# Nanobody design against a Robiginitalea sorting domain protein

The target is a secretion system C-terminal sorting domain-containing protein from Robiginitalea.

Target sequence: MKQIYLLLFFMGTFGLAAQQTDAVAGSGEARIRLHPNPATANVVYIESDSAAPKTVRVYDLFGKVVLERRLSGDALAIDLLVPGVYMVRVEQKGRYATKKLVVR

Starting nanobody, numbered sequentially along the chain: QVQLAETGGGLVQPGGARTLSCAASESISRFIAIGWYRQAPGKPRELVAEIFFAGKKIYGDSLKGRFTISRDNAANTVNLQMNNLAPEDTALYYCNAKELTDDDIERYWGQGTQVTVSS

Predicted starting complex, target first:
Amino acid sequence: MKQIYLLLFFMGTFGLAAQQTDAVAGSGEARIRLHPNPATANVVYIESDSAAPKTVRVYDLFGKVVLERRLSGDALAIDLLVPGVYMVRVEQKGRYATKKLVVR
Amino acid sequence: QVQLAETGGGLVQPGGARTLSCAASESISRFIAIGWYRQAPGKPRELVAEIFFAGKKIYGDSLKGRFTISRDNAANTVNLQMNNLAPEDTALYYCNAKELTDDDIERYWGQGTQVTVSS
Repeated sequence: MKQIYLLLFFMGTFGLAAQQTDAVAGSGEARIRLHPNPATANVVYIESDSAAPKTVRVYDLFGKVVLERRLSGDALAIDLLVPGVYMVRVEQKGRYATKKLVVR
Repeated sequence: QVQLAETGGGLVQPGGARTLSCAASESISRFIAIGWYRQAPGKPRELVAEIFFAGKKIYGDSLKGRFTISRDNAANTVNLQMNNLAPEDTALYYCNAKELTDDDIERYWGQGTQVTVSS
């Protein structure tokens, strides 16, 4: 699936061109690793290619922010999170990354 | 495959208003979140607004109050009302949708629509 935006135009569309997505590198997105995932302890690590501070927001699947931290290192304490599935948004140097976090 | 098409961009005078619309090729009910980012020349891309499946809205830190996101399920669109526009709002505005999959969160981007606020 991972194809780029081959046909700019919808316009040709009346038939919409398939837009590819993600995985490899989105425009404006940071590359990060979130581990361990699933998380079974009270800490996960958010690693990136930069030492710059990260702003981390963790959302439940309904959009509620359940944890918000600014990190100068990689460790995020998650002891307040109940088991479940979360969306983690990381902002670093004006770039964003989004990852699924599974807490057990 | 998911396609996102932005409309509503263009030139606007300072203090003016504009509504952007994002049409999705798939039902927007597929997405855990859908919304808008923007990028001005030479600046990083930033969150403008996002609406979650259950209706919760979030806004970028500096934009709350002037911009309103809404979802139109019948039209299958997500709209951004922008009021009191200023030159610093000049940017390429992108629709972004997020889908929960078994492995991760899949992200889809539109091509963007330019909003230019004349000085």

All structures and binding effects here are computed predictions, and none has been measured.

## CDR2 and CDR3 along the target's strands

Trial 1 changes Lys98 to Leu in the binder's CDR3. The lysine rests against target Met87 and Thr98, close to the like charge of target Arg89. As a variant of the starting design, our first reference, it is predicted to be about as effective a binder, and is not kept. Leucine removes the charge clash but retains only the Met87 contact, so gain and loss may cancel.

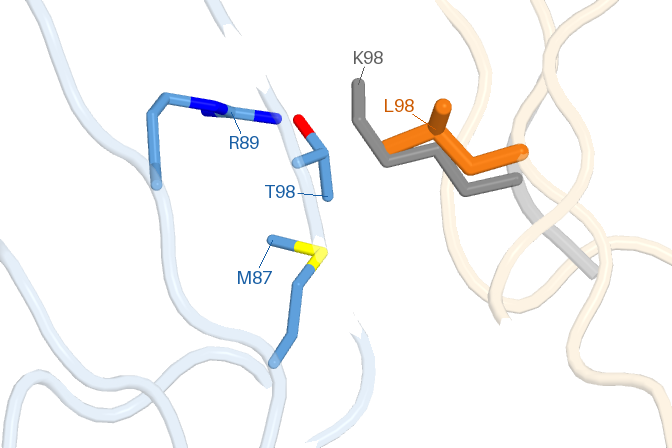
Lys98 to Leu beside target Met87, Arg89 and Thr98, with the old side chain gray, the new one orange and target residues blue. Dashes in these pictures mark polar contacts in a single prediction; only those that persist from model to model count as bonds in the text.

Trial 2 makes two CDR2 edits, Glu50 to Met and Ala54 to Trp. The glutamate forms a salt bridge with target Arg89, and the alanine touches target Phe62. The predicted effect on binding is strongly unfavorable. No reliable complex emerges; the lost charge pair, the added bulk or both could be responsible.

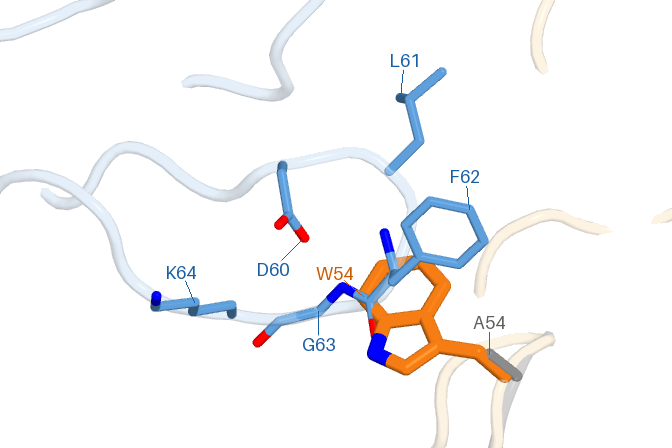
Ala54 to Trp, overlaid on the reference pose, near target Leu61, Phe62 and Gly63.

Trial 3 pairs Phe52 to Ile in CDR2 with Arg107 to Tyr in CDR3. The phenylalanine lies against target Tyr59, Phe62, Gly63 and Met87, while the arginine pairs with target Glu29 and hydrogen-bonds to the target's Thr98 backbone. This binder is expected to bind less avidly than the reference. The pose shifts, isoleucine reaches only Tyr59 and Met87, and tyrosine keeps just the backbone bond. Either loss could explain the decline.

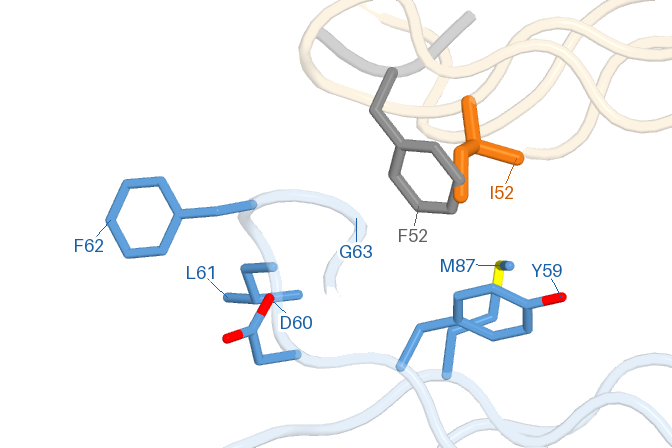
Phe52 to Ile among target Tyr59, Phe62, Gly63 and Met87.

Trial 4 changes Arg107 to Lys alone, again at the contact with target Glu29 and Thr98. The variant is predicted to bind better and becomes the reference. Lysine preserves the salt bridge and backbone bond but lies less closely against Glu29, and binder Trp109 loses its hydrogen bond to that residue. These contacts do not explain the gain.

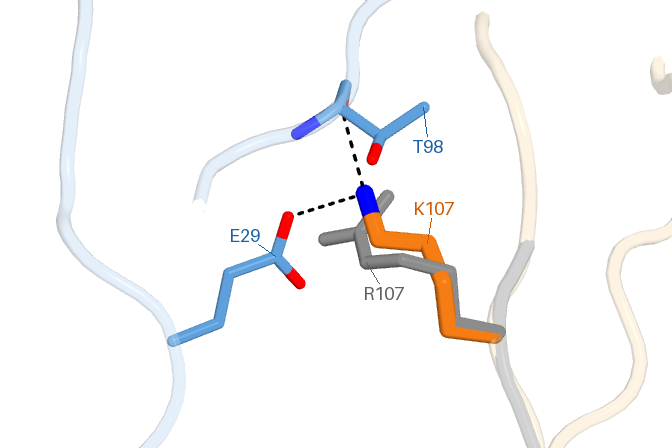
Arg107 to Lys beside target Glu29 and Thr98.

## The CDR2 aromatic contact and the CDR3 loop

Trial 5 changes the binder's Phe52 to Trp, on the patch formed by target Tyr59, Phe62, Gly63 and Met87. Carrying this edit, the binder forms a weaker modelled interaction than the reference. Tryptophan keeps all four partners and adds target Leu61, but the pose shifts. The larger ring may be hard to seat in this version of the binder.

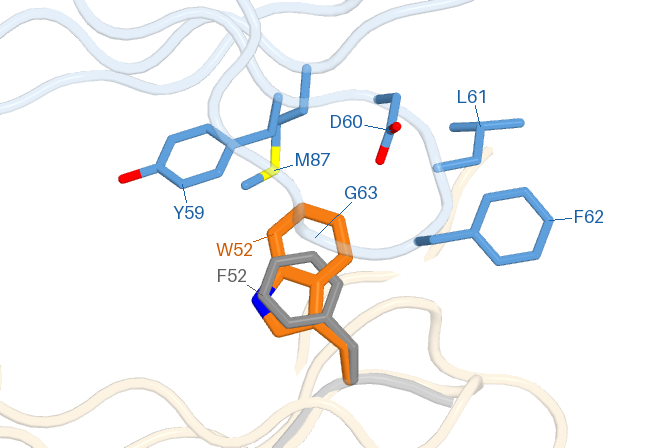
Phe52 to Trp among target Tyr59, Leu61, Phe62, Gly63 and Met87.

Trial 6 changes Thr101 to Ile in CDR3, where the binder's backbone hydrogen-bonds to target Lys100. The variant is predicted to be a far weaker binder, and the modelling cannot place it with confidence. Since the original contact uses the backbone, the threonine side chain may matter by supporting the loop's shape.

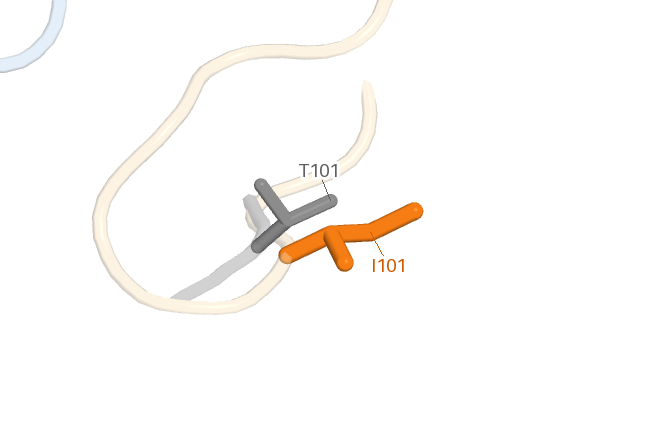
Thr101 to Ile, overlaid on the reference pose, with no target residue near enough to draw.

Trial 7 changes the binder's Phe52 to Leu, replacing the ring that spans target Tyr59, Phe62, Gly63 and Met87. The computed effect on binding is very unfavorable. No dependable binding geometry is found. Leucine is hydrophobic too, which suggests that this patch needs the breadth of an aromatic ring.

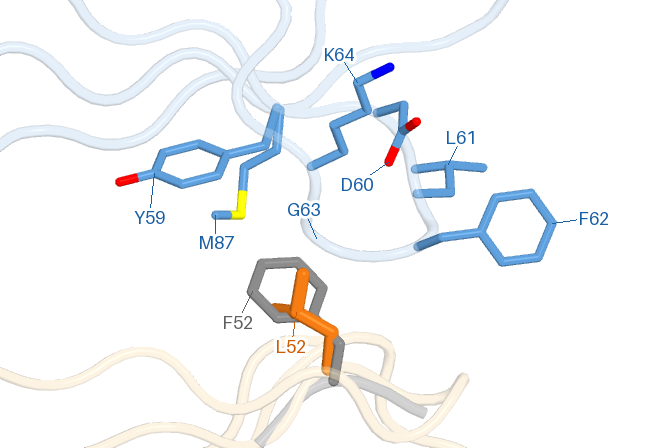
Phe52 to Leu, overlaid on the reference pose, near target Tyr59, Phe62, Gly63 and Met87.

Trial 8 combines Phe52 to Trp with Lys98 to Asn. Both original binder residues touch target Met87, with the phenylalanine also covering the Tyr59 patch and the lysine reaching target Thr98. This binder is expected to bind about as avidly as the reference, which stays. Tryptophan again adds target Leu61, while asparagine only grazes target Arg89 and Thr98. Given trial 5, asparagine appears to offset the tryptophan's cost, perhaps by removing a positive charge near Arg89.

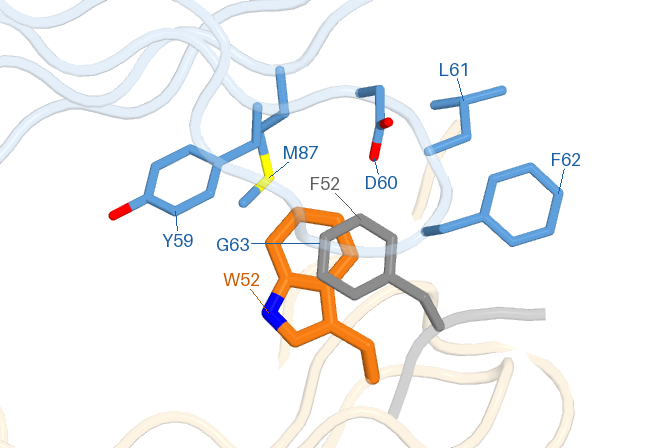
Phe52 to Trp beside target Tyr59, Leu61, Phe62, Gly63 and Met87.

## Around target Met87, Thr98 and Lys99

Trial 9 combines Ile32 to Leu in CDR1 with Lys98 to Asn. The isoleucine only brushes target Met87, and the lysine contacts target Met87 and Thr98. The variant binds better in the model, and both edits are carried forward. Leucine settles against target Leu61 and Met87, while asparagine sits lightly near Arg89 and Thr98. Fuller hydrophobic contact and less repulsion are both plausible causes, and neither edit is tried alone.

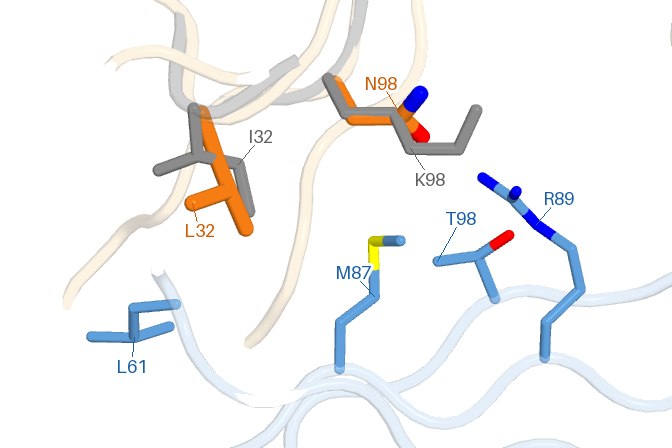
Ile32 to Leu and Lys98 to Asn near target Leu61, Met87, Arg89 and Thr98.

Trial 10 changes Lys57 to Ile in CDR2 and Lys107 to Gln in CDR3. The first lysine has no consistent target partner, and the second forms the salt bridge with target Glu29. With both edits, the predicted interaction is stronger, making this the new reference. Glutamine trades the bridge for hydrogen bonds to target Thr98 and the target's Tyr96 backbone, and binder Asn98 now engages target Met87 and Thr98. Ile57 stays out of contact, so the new bonds are the likelier explanation, though this is not isolated.

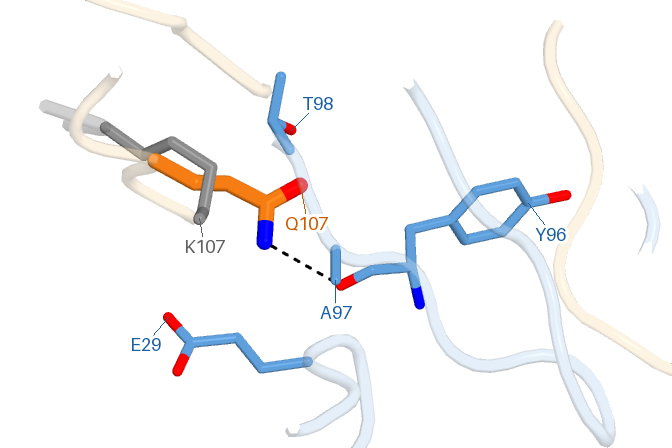
Lys107 to Gln near target Glu29, Tyr96, Ala97 and Thr98.

Trial 11 changes Asp104 to Tyr in CDR3. The aspartate forms a salt bridge with target Lys99 and hydrogen-bonds to the target's Lys100 backbone. The variant is predicted to be a much weaker binder than the reference. Tyrosine makes only a glancing contact with Lys100, and binder Gln107 loses its bond to target Tyr96. A small acidic side chain probably suits these lysines far better than a neutral ring.

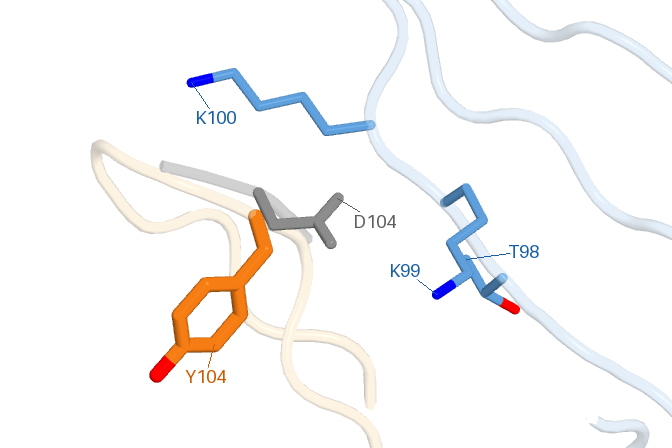
Asp104 to Tyr beside target Thr98, Lys99 and Lys100.

Trial 12 pairs Leu32 to Val with Asn96 to Leu, at the base of CDR3. The binder's leucine touches target Leu61 and Met87, and its asparagine just reaches target Arg89. The predicted effect on binding is sharply unfavorable. Valine retains only Leu61, Leu96 finds no partner, and binder Asn98 loses its hold on target Met87 and Thr98. Either the shorter reach at 32 or the lost polar group at 96 could unsettle this area.

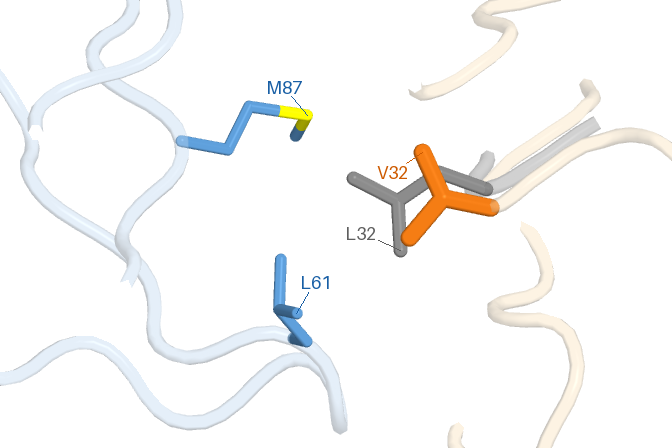
Leu32 to Val beside target Leu61 and Met87.

Trial 13 returns Ile57 to Lys and changes Asn98 to Gly. The binder's isoleucine lies off the interface, while its asparagine touches target Met87 and hydrogen-bonds to target Thr98. This binder is expected to bind roughly as avidly as the reference, and neither edit is kept. Neither new residue engages the target, and binder Gln107 loses its Tyr96 bond. Unless the edits compensate for each other, the asparagine's contacts seem dispensable.

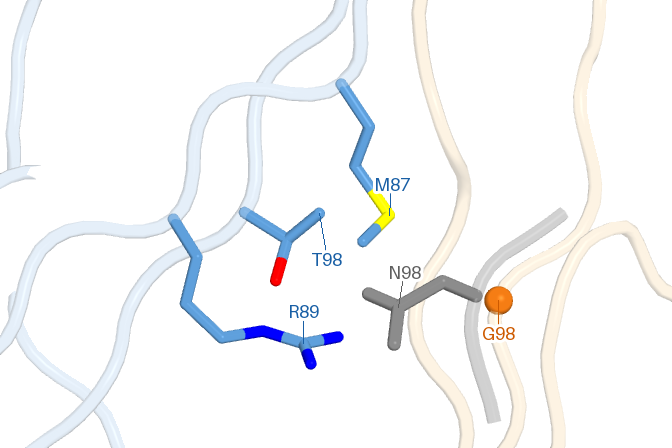
Asn98 to Gly near target Met87, Arg89 and Thr98.

## The Arg89 region and neighboring loop positions

Trial 14 changes Ala33 to Ser in CDR1, where the alanine has no regular contact with the target. The variant shows no clear gain or loss in predicted binding, so the reference stands. Serine skims target Met87 and Arg89, probably too lightly to matter.

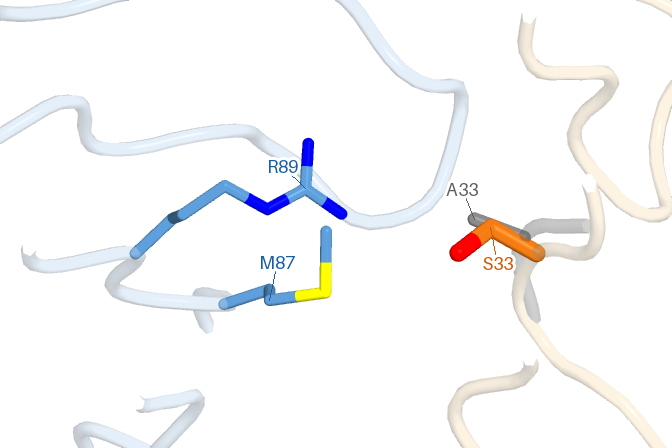
Ala33 to Ser near target Met87 and Arg89.

Trial 15 makes two CDR2 edits, Glu50 to Pro and Ile58 to Leu. The glutamate pairs with target Arg89, and the isoleucine leans on target Tyr59. Carrying these edits, the binder forms a far weaker modelled interaction. The salt bridge disappears, Leu58 moves to target Gly63, and binder Phe52 loses target Tyr59, Phe62 and Gly63 as binder Phe53 moves onto that patch. Proline may distort the strand as well as remove the charge, but the edits cannot be separated.

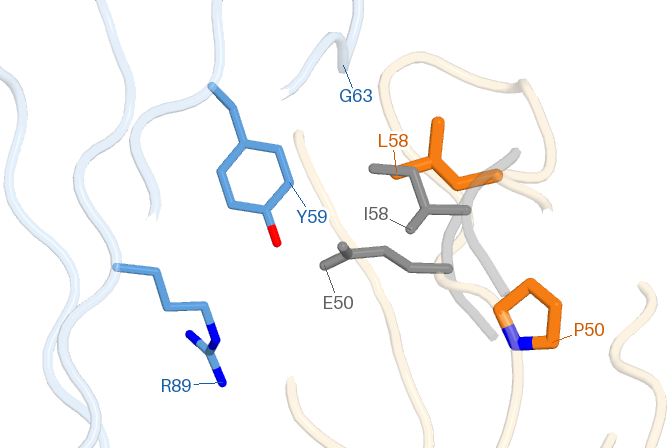
Glu50 to Pro and Ile58 to Leu near target Tyr59, Gly63 and Arg89.

Trial 16 changes Glu99 to Leu in CDR3, a binder position with no lasting target contact. The variant is predicted to be a stronger binder than the reference and replaces it. Leucine makes no consistent contact either, so the interface offers no direct explanation; an effect on loop shape is possible.

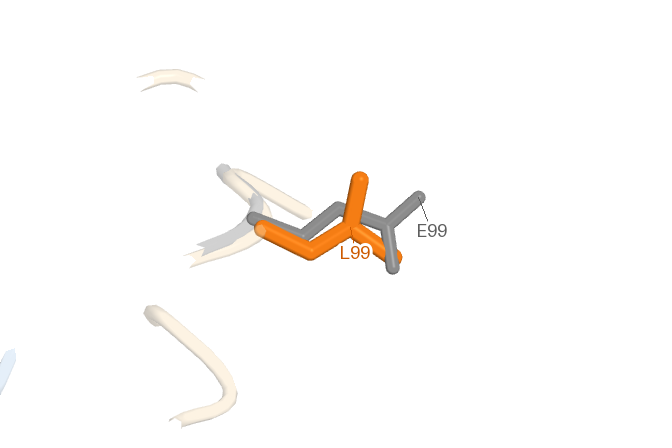
Glu99 to Leu, with no target residue near enough to draw.

## The whole interface

The best design is that of trial 16, carrying Ile32 to Leu, Lys57 to Ile, Lys98 to Asn, Glu99 to Leu and Arg107 to Gln. It is predicted to bind far better than the start, with a confidently modelled interface.

Final sequence: QVQLAETGGGLVQPGGARTLSCAASESISRFLAIGWYRQAPGKPRELVAEIFFAGKIIYGDSLKGRFTISRDNAANTVNLQMNNLAPEDTALYYCNANLLTDDDIEQYWGQGTQVTVSS

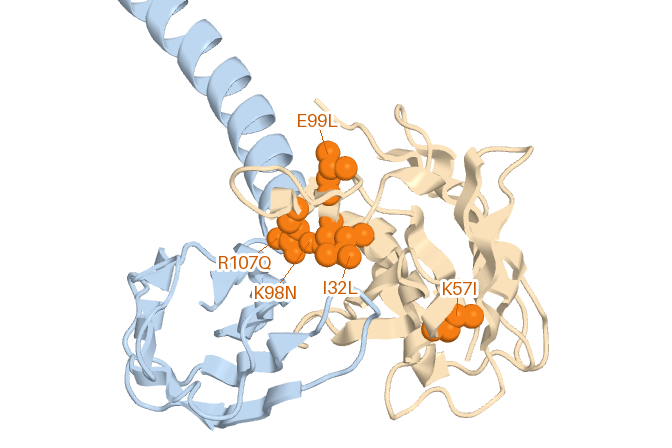
The final complex, with the target pale blue, the binder pale orange and the changed side chains as orange spheres.

The predictions favor a binder that covers the target's hydrophobic patch of Tyr59, Leu61, Phe62 and Met87. Phenylalanine suits binder position 52, supported by Leu32 and Ile58. Leucine at 52 fares very badly, and tryptophan at best breaks even alongside another edit.

They also favor acids facing the target's basic residues: binder Asp104 at Lys99 and, less certainly, Glu50 at Arg89, which is only ever replaced in paired edits. In CDR3, they favor keeping Thr101, whose backbone meets target Lys100, and placing leucine at 99. The best design has a neutral residue at 98 and a glutamine at 107 that bonds to the target's Tyr96 backbone, so a salt bridge to target Glu29 appears optional.

The changes to avoid on these predictions are isoleucine at 101, tyrosine at 104, an aliphatic residue at 52, and the paired substitutions tried at 50 and 54, 50 and 58, and 32 and 96.